Biochemist: The binder covers a partly hydrophobic, partly acidic surface of the acyl carrier protein from Chitinimonas.

The target sequence is MPSLHDFSGKLLGFISRSFLDGDKQLTVETPLMELNILDSVSVFDIVDFISTEYRIRIPLEEIHPANFHSVVRLEELIFRLADGESGK

The starting design, an 84-residue minibinder, is PPSEEELKKRRMEKKIKLLKELIEFYKENYGKPSPKYQKIIDKFLDAVEKGEEITDEEIEEVYNALMRHREEVLKKRKKKKKKQ

Computed backbone of the complex, before any changes:
Amino acid sequence: MPSLHDFSGKLLGFISRSFLDGDKQLTVETPLMELNILDSVSVFDIVDFISTEYRIRIPLEEIHPANFHSVVRLEELIFRLADGESGK
Amino acid sequence: PPSEEELKKRRMEKKIKLLKELIEFYKENYGKPSPKYQKIIDKFLDAVEKGEEITDEEIEEVYNALMRHREEVLKKRKKKKKKQ
């Protein structure tokens, strides 16, 4: 069963390994897109990582730069998706 | 176990699939893009249909076209609300 425990830590690890060769210190607030740590193609790799590791499909409406700005924004999105499918 | 080349192909196929889904989502929900963005999208779809190799640069170009189209539509919707 996938667990959201340490989602931020695992995502930070994935980003560091995939795009930085482990060289930079990242935090959940690091502005990944503004610092060119992520580019537009990196978004697709992150979506795939989340789908594979947590079996969470990010809705197409949510795939845009504001949600991928930082790990904390992605964490907020993922927890929102896990909590709230009722109503709409 | 699949080779490194096979894994790279599978990863690109996933990107293409998701990007095609985004194209259809934007067509249905954001309408027809400006001609400059439509040309970029149509070139990509044609290349995929013909089985041509797709690069990461092509993925990025199409994604950025969709996001700029999204921004244009959202600005227009905001502008209309202000005038009412």
């Amino acid at each position: 069963m996938p667990s959201l425990h340490d989602f931020s830590g695992k995502l930070l690890g994935f980003i560091s390994r995939s795009f930085l060769d482990g060289d930079k210190q990242l935090t959940v607030e690091t502005p990944l897109m503004e610092l060119n740590i992520l580019d537009s193609v990196s978004v697709f790799d992150i979506v795939d990582f989340i789908s594979t590791e947590y079996r969470i499909r990010i809705p197409l409406e949510e795939i845009h730069p504001a949600n991928f700005h930082s790990v904390v924004r992605l964490e907020e999105l993922i927890f929102r998706l896990a909590d709230g499918e009722s109503g709409k | 176990p699949p080779s490194e080349e096979e894994l790279k192909k599978r990863r690109m196929e996933k990107k293409i699939k998701l990007l095609k889904e985004l194209i259809e989502f934007y067509k249905e929900n954001y309408g027809k893009p400006s001609p400059k963005y439509q040309k970029i999208i149509d070139k990509f779809l044609d290349a995929v249909e013909k089985g041509e190799e797709i690069t990461d640069e092509e993925i990025e170009e199409v994604y950025n076209a969709l996001m700029r189209h999204r921004e244009e539509v959202l600005k227009k919707r905001k502008k209309k609300k202000k005038k009412q």

How do they meet?

Structural biologist: The binder's first and third helices flank target Phe44 and reach the loop around target Ile63, while binder Lys14 and Lys15 pair with target Asp48 and Asp45. These structures and binding effects are model predictions, and experiments could show otherwise.

Biochemist: Might a mutant with tyrosine 63 to methionine, asparagine 64 to histidine and methionine 67 to leucine bind more poorly?

Structural biologist: Yes, far poorer binding is expected. Binder positions 63 and 67 keep their partners, but His64 loses asparagine's hydrogen bond to target Ser40. That loss may matter, as may removing an aromatic ring beside target Phe44.

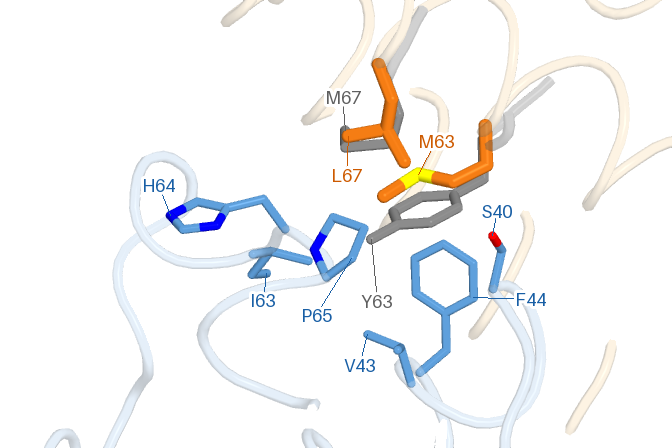
Tyrosine 63 to methionine and methionine 67 to leucine near target Phe44 and Pro65, with old side chains gray, new ones orange and target residues blue. Dashes in these pictures mark polar contacts in a single prediction; the description keeps to bonds found in a majority of the models.

Biochemist: Back on the starting design, are lysine 14 to leucine, leucine 18 to isoleucine and tyrosine 26 to leucine favourable or unfavourable?

Structural biologist: Strongly unfavourable, by prediction. Binder Leu14 cannot form a salt bridge with target Asp48, and Ile18, branched nearer the backbone, keeps target Phe44 but loses Val47 and Ile63. Binder Leu19 also slips off that phenylalanine.

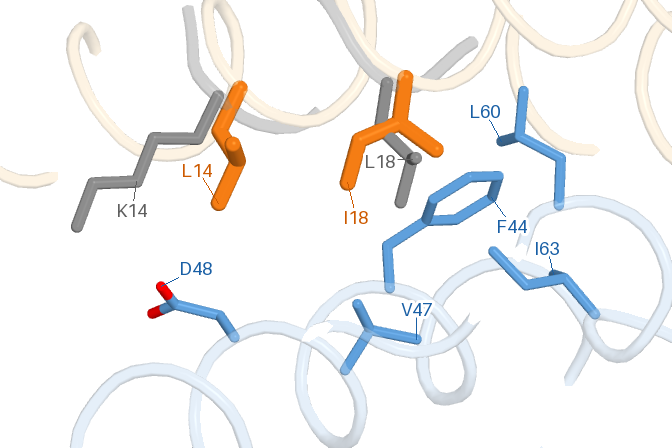
Leucine 18 to isoleucine and lysine 14 to leucine near target Phe44, Val47 and Asp48.

Biochemist: Do leucine 19 to tyrosine, glutamate 21 to lysine and tyrosine 63 to phenylalanine do anything to binding?

Structural biologist: Yes, they should weaken it greatly. No reliable bound arrangement emerges, so the new contacts are unknown. Binder Leu19 normally rests against target Phe44, where tyrosine may be too bulky, and Glu21 against target Leu60.

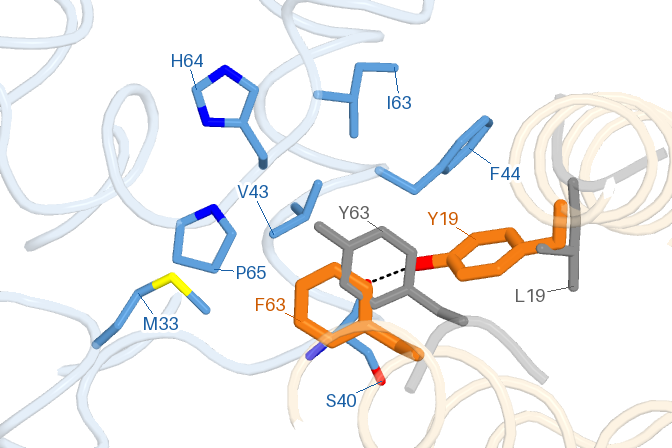
Tyrosine 63 to phenylalanine and leucine 19 to tyrosine around target Ser40 and Phe44.

Biochemist: With lysine 15 to arginine, leucine 18 to lysine and methionine 67 to isoleucine, does it bind less well than the working design?

Structural biologist: Yes, less well in the predictions. Binder Arg15 and Ile67 preserve the old contacts, and Tyr26 gains a hydrogen bond to the target backbone. But Lys18 loses target Val47 and Ile63, suggesting that a charged side chain suits this hydrophobic patch poorly.

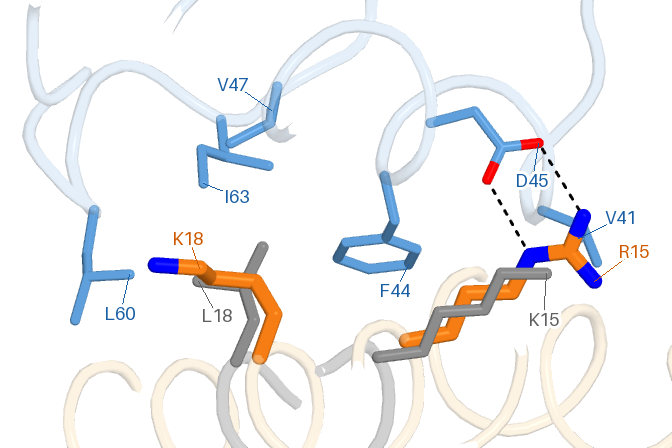
Lysine 15 to arginine and leucine 18 to lysine near target Phe44, Asp45 and Val47.

Biochemist: Would lysine 14 to arginine, aspartate 56 to glutamine and asparagine 64 to leucine be a step backward?

Structural biologist: Yes, predicted binding worsens sharply. Binder Arg14 still pairs with target Asp48, but Gln56 only grazes target Val41, and Leu64 has no polar group for target Ser40. Losing that hydrogen bond again accompanies a large decline, though other mutations could contribute.

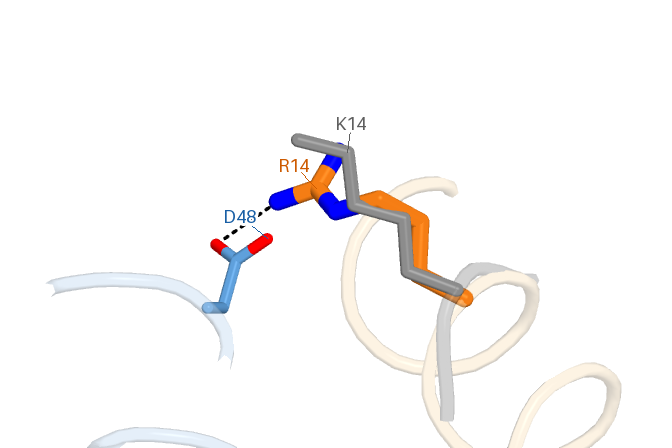
Lysine 14 to arginine beside target Asp48.

Biochemist: True or false: arginine 11 to glutamine, lysine 15 to tyrosine and leucine 22 to phenylalanine would cost some binding.

Structural biologist: True, a large loss is predicted, with no dependable placement on the target. Tyrosine cannot reproduce binder Lys15's salt bridge to target Asp45, and phenylalanine may crowd the space Leu22 fills among target Phe44, Leu60 and Ile63.

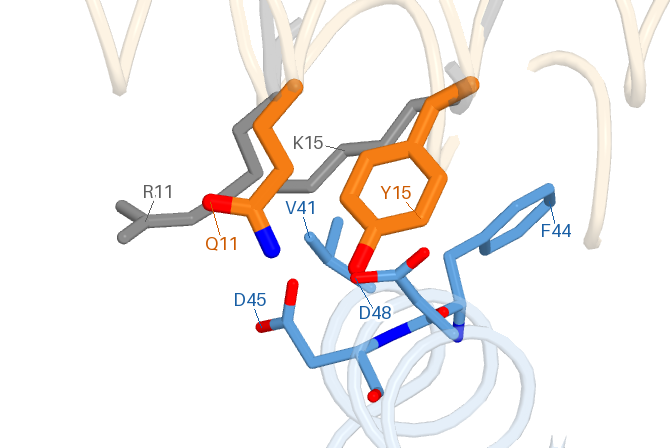
Lysine 15 to tyrosine and arginine 11 to glutamine, overlaid on the working design's pose near target Phe44 and Asp45.

Biochemist: Might leucine 18 to phenylalanine, glutamate 60 to methionine and arginine 70 to glutamate give poorer binding?

Structural biologist: Yes, much poorer binding is expected, and the docking becomes uncertain. A ring may not fit binder Leu18's place beside target Phe44, while Glu70 brings negative charge toward an already acidic protein.

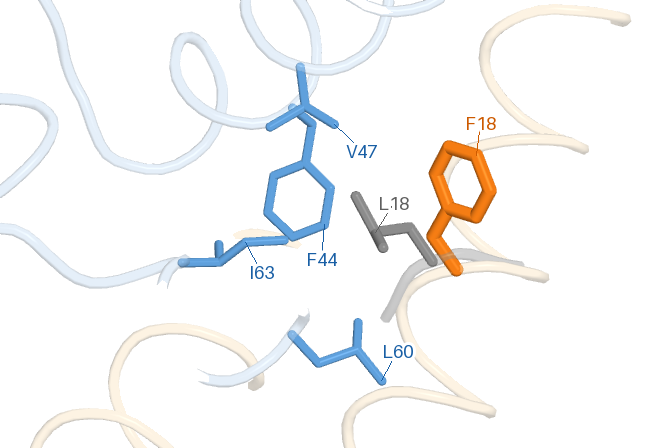
Leucine 18 to phenylalanine, overlaid on the working design's pose near target Phe44, Val47 and Ile63.

Biochemist: Favourable or unfavourable: leucine 18 to arginine with arginine 70 to proline?

Structural biologist: Very unfavourable, the predictions say, again without a trustworthy complex. Binder Arg18 would put a charge into the hydrophobic patch, and proline could disrupt the third helix where Arg70 meets target His64.

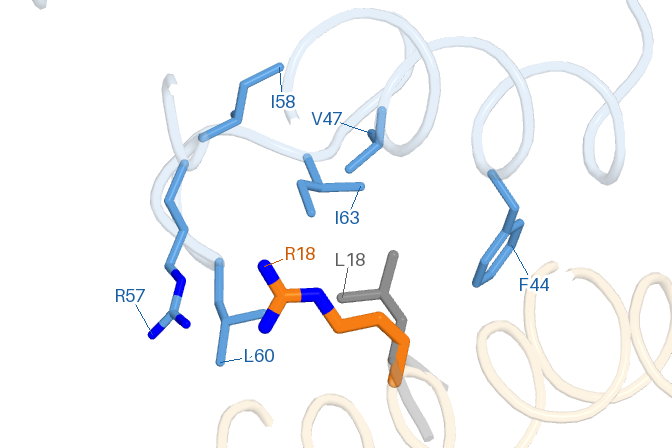
Leucine 18 to arginine, overlaid on the working design's pose near target Phe44, Val47 and Leu60.

Biochemist: Do isoleucine 59 to methionine and arginine 70 to serine affect binding at all?

Structural biologist: Yes, they are predicted to weaken it severely, leaving its position on the target unresolved. Flexible methionine may replace binder Ile59 poorly against target Val41 and Phe44, and serine is probably too short to reach target His64.

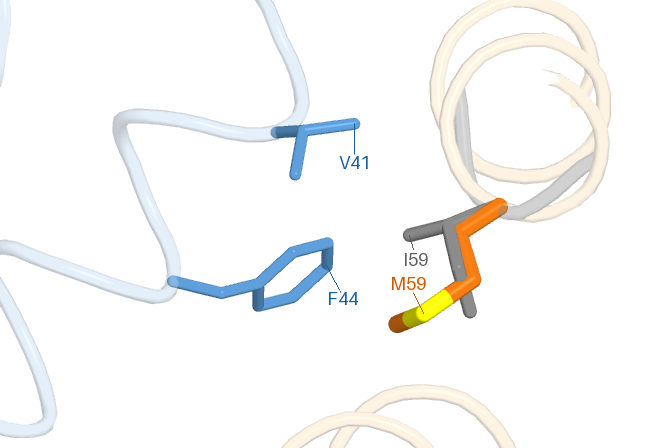
Isoleucine 59 to methionine beside target Val41 and Phe44.

Biochemist: Does the mutant with arginine 11 to glutamine, lysine 15 to arginine and tyrosine 63 to phenylalanine bind less well than the working design?

Structural biologist: No, it should bind better, and it becomes the working design. Binder Gln11 hydrogen-bonds to target Asp45, which arginine only brushed. Arg15 keeps its salt bridge and packing, and Phe63 still lies against target Ser40 and Phe44. The new bond may help, but no mutation is isolated. All three appeared separately in poorer mutants, so the accompanying changes matter.

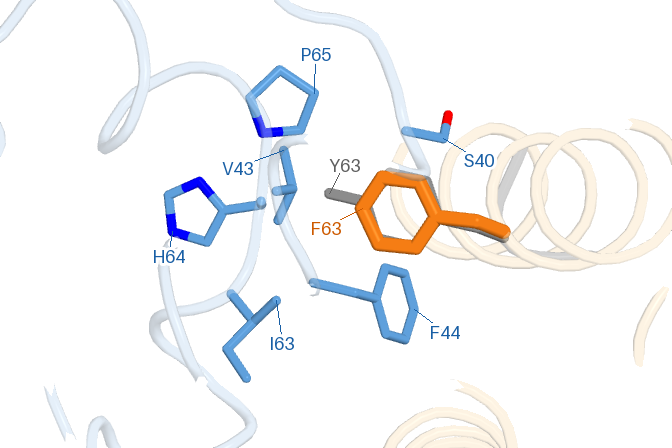
Tyrosine 63 to phenylalanine near target Ser40, Phe44 and Pro65.

Biochemist: From there, would glutamate 60 to glutamine, phenylalanine 63 to tryptophan and arginine 70 to asparagine be a step backward?

Structural biologist: Yes, computed binding worsens. Binder Gln60 removes a negative charge near target Asp39 and hydrogen-bonds to target Ser40, while Trp63 touches more of the target. However, Asn70 loses arginine's packing and hydrogen bond with target His64, which may outweigh those gains.

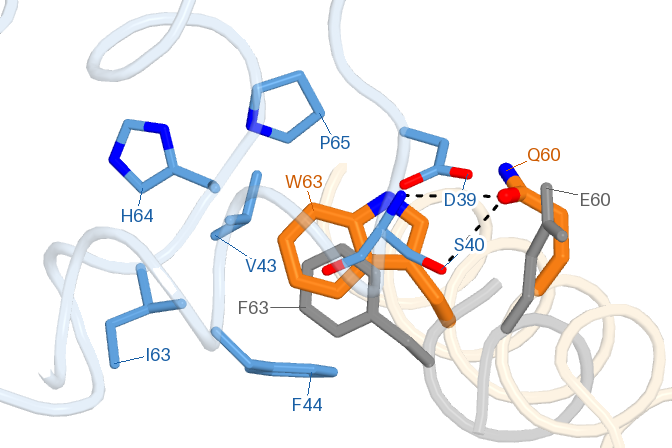
Phenylalanine 63 to tryptophan and glutamate 60 to glutamine near target Asp39, Ser40 and Phe44.

Biochemist: True or false: tyrosine 26 to methionine, tyrosine 30 to histidine and arginine 70 to glutamine would cost binding.

Structural biologist: True, a great deal is predicted to be lost. Binder Met26 makes no lasting contact, His30 loses tyrosine's hydrogen bond to target Glu61, and Gln70 scarcely reaches target His64. The grip on that loop apparently loosens.

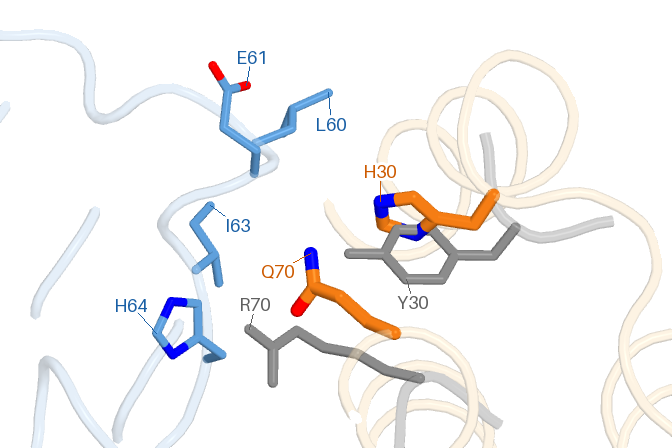
Arginine 70 to glutamine and tyrosine 30 to histidine near target Glu61 and His64.

Biochemist: Might tyrosine 30 to arginine with phenylalanine 63 to aspartate bind more poorly?

Structural biologist: Yes, far more poorly by prediction, with no convincing binding mode. Binder Asp63 replaces a ring with a small charged group beside target Phe44, probably a costly exchange, though Arg30 may contribute.

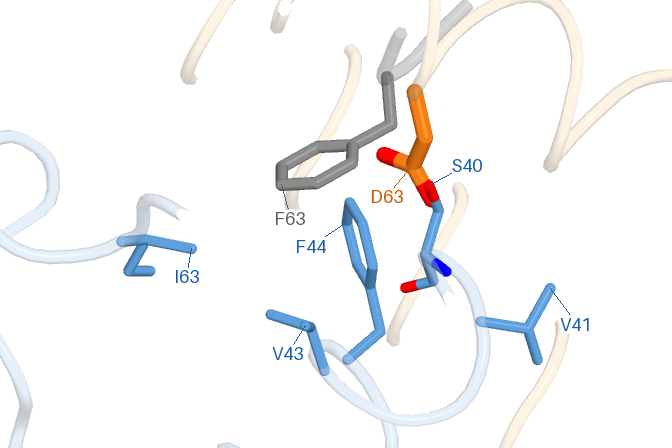
Phenylalanine 63 to aspartate, overlaid on the working design's pose near target Ser40 and Phe44.

Biochemist: Are glutamine 11 to histidine and lysine 14 to tyrosine favourable or unfavourable?

Structural biologist: Unfavourable in the model. Binder His11 gives up the hydrogen bond to target Asp45, and Tyr14 merely leans on target Asp48 where lysine formed a salt bridge. Both acids lose a polar partner, which plausibly explains the decline.

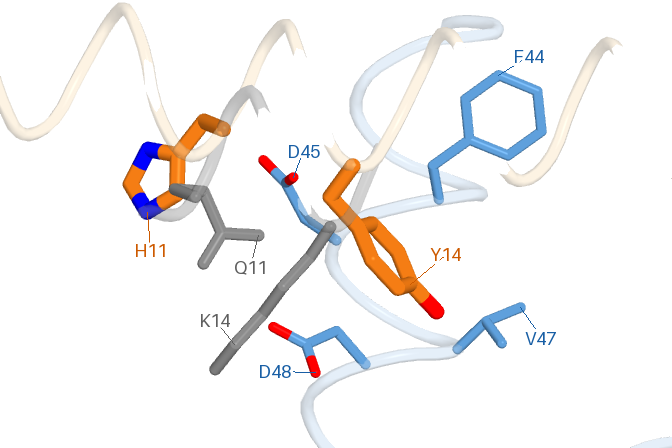
Lysine 14 to tyrosine and glutamine 11 to histidine near target Asp45 and Asp48.

Biochemist: Do aspartate 56 to lysine and lysine 78 to arginine do anything to binding?

Structural biologist: Yes, they strengthen predicted binding, and both join the working design. The contacts don't explain it: binder Lys56 rests on target Val41 as aspartate did, and position 78 has no stable contact either way. Removing negative charge near an acidic surface might help.

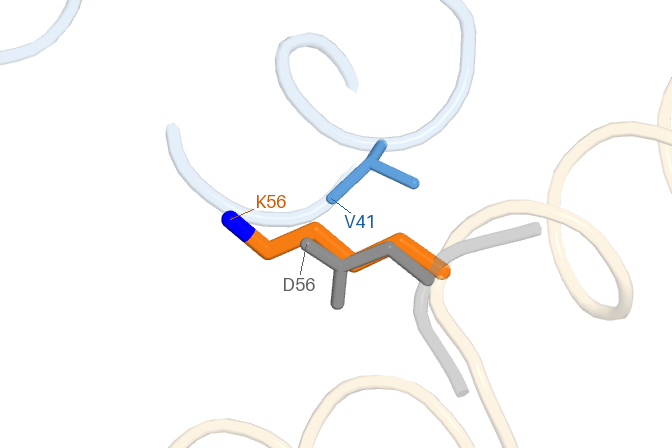
Aspartate 56 to lysine beside target Val41.

Biochemist: With leucine 22 to tyrosine, glutamate 60 to aspartate and arginine 70 to valine, does it bind less well than that design?

Structural biologist: Yes, it should bind far less well. Binder Tyr22 hydrogen-bonds to the backbone of target Ile63, and Asp60 to target Ser40. Yet Tyr22 leaves target Phe44, binder Leu18 and Glu21 lose packing, and Val70 hardly meets target His64. The larger ring may be prying the first helix away.

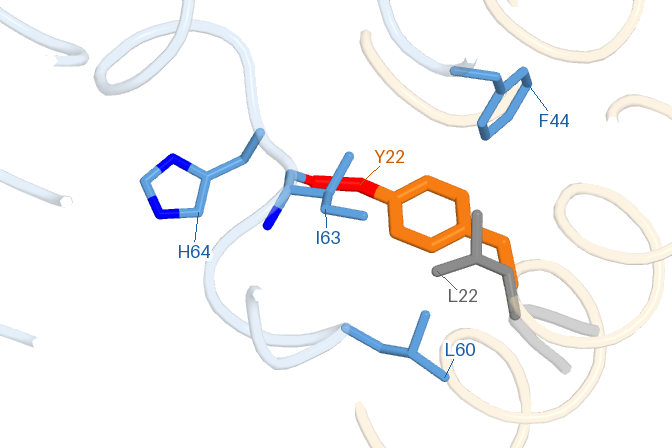
Leucine 22 to tyrosine near target Phe44, Leu60 and Ile63.

Biochemist: Would lysine 56 to valine with glutamate 60 to lysine be a step backward?

Structural biologist: No, the prediction is more like standing still, so the working design stays. Binder Val56 still touches target Val41, and Lys60 turns a like-charge encounter with target Asp39 into a salt bridge. Losing the charge at binder position 56 might offset that gain.

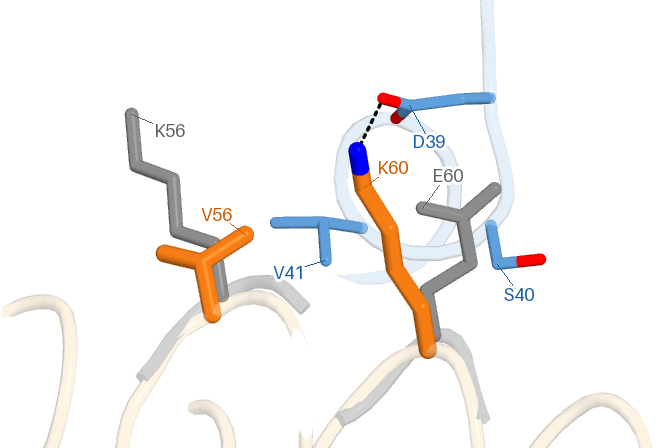
Glutamate 60 to lysine and lysine 56 to valine near target Asp39, Ser40 and Val41.

Biochemist: Which design is best overall?

Structural biologist: The one carrying Gln11, Arg15, Lys56, Phe63 and Arg78, which is predicted to bind better than the start, with a confidently modelled interface.

Its sequence is PPSEEELKKRQMEKRIKLLKELIEFYKENYGKPSPKYQKIIDKFLDAVEKGEEITKEEIEEVFNALMRHREEVLKKRRKKKKKQ

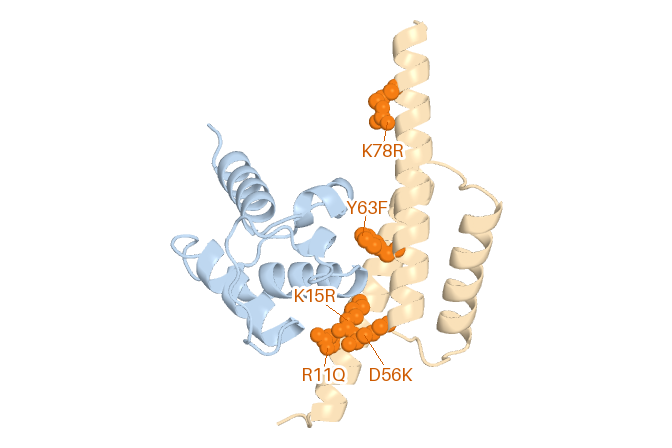
The final complex, with the target pale blue, the binder pale orange and side chains that differ from the start as orange spheres.

Biochemist: So what does this target want from a binder?

Structural biologist: The predictions favor hydrophobic packing around target Phe44, from binder leucines 18, 19 and 22 and phenylalanine 63, with isoleucine 59 against target Val41. Target Asp45 and Asp48 suit positive side chains at binder positions 14 and 15, plus glutamine at 11. Binder Asn64 supplies a hydrogen bond to target Ser40, and long Arg70 reaches target His64. Binder position 56 accommodates lysine, or valine alongside Lys60.

They argue against rings or charges replacing those leucines, acid at binder position 63, shorter side chains at 70, and sacrificing the salt bridges or the Ser40 bond. Because mutations come in groups, each preference is an inference, and extra contacts alone do not ensure better predicted binding.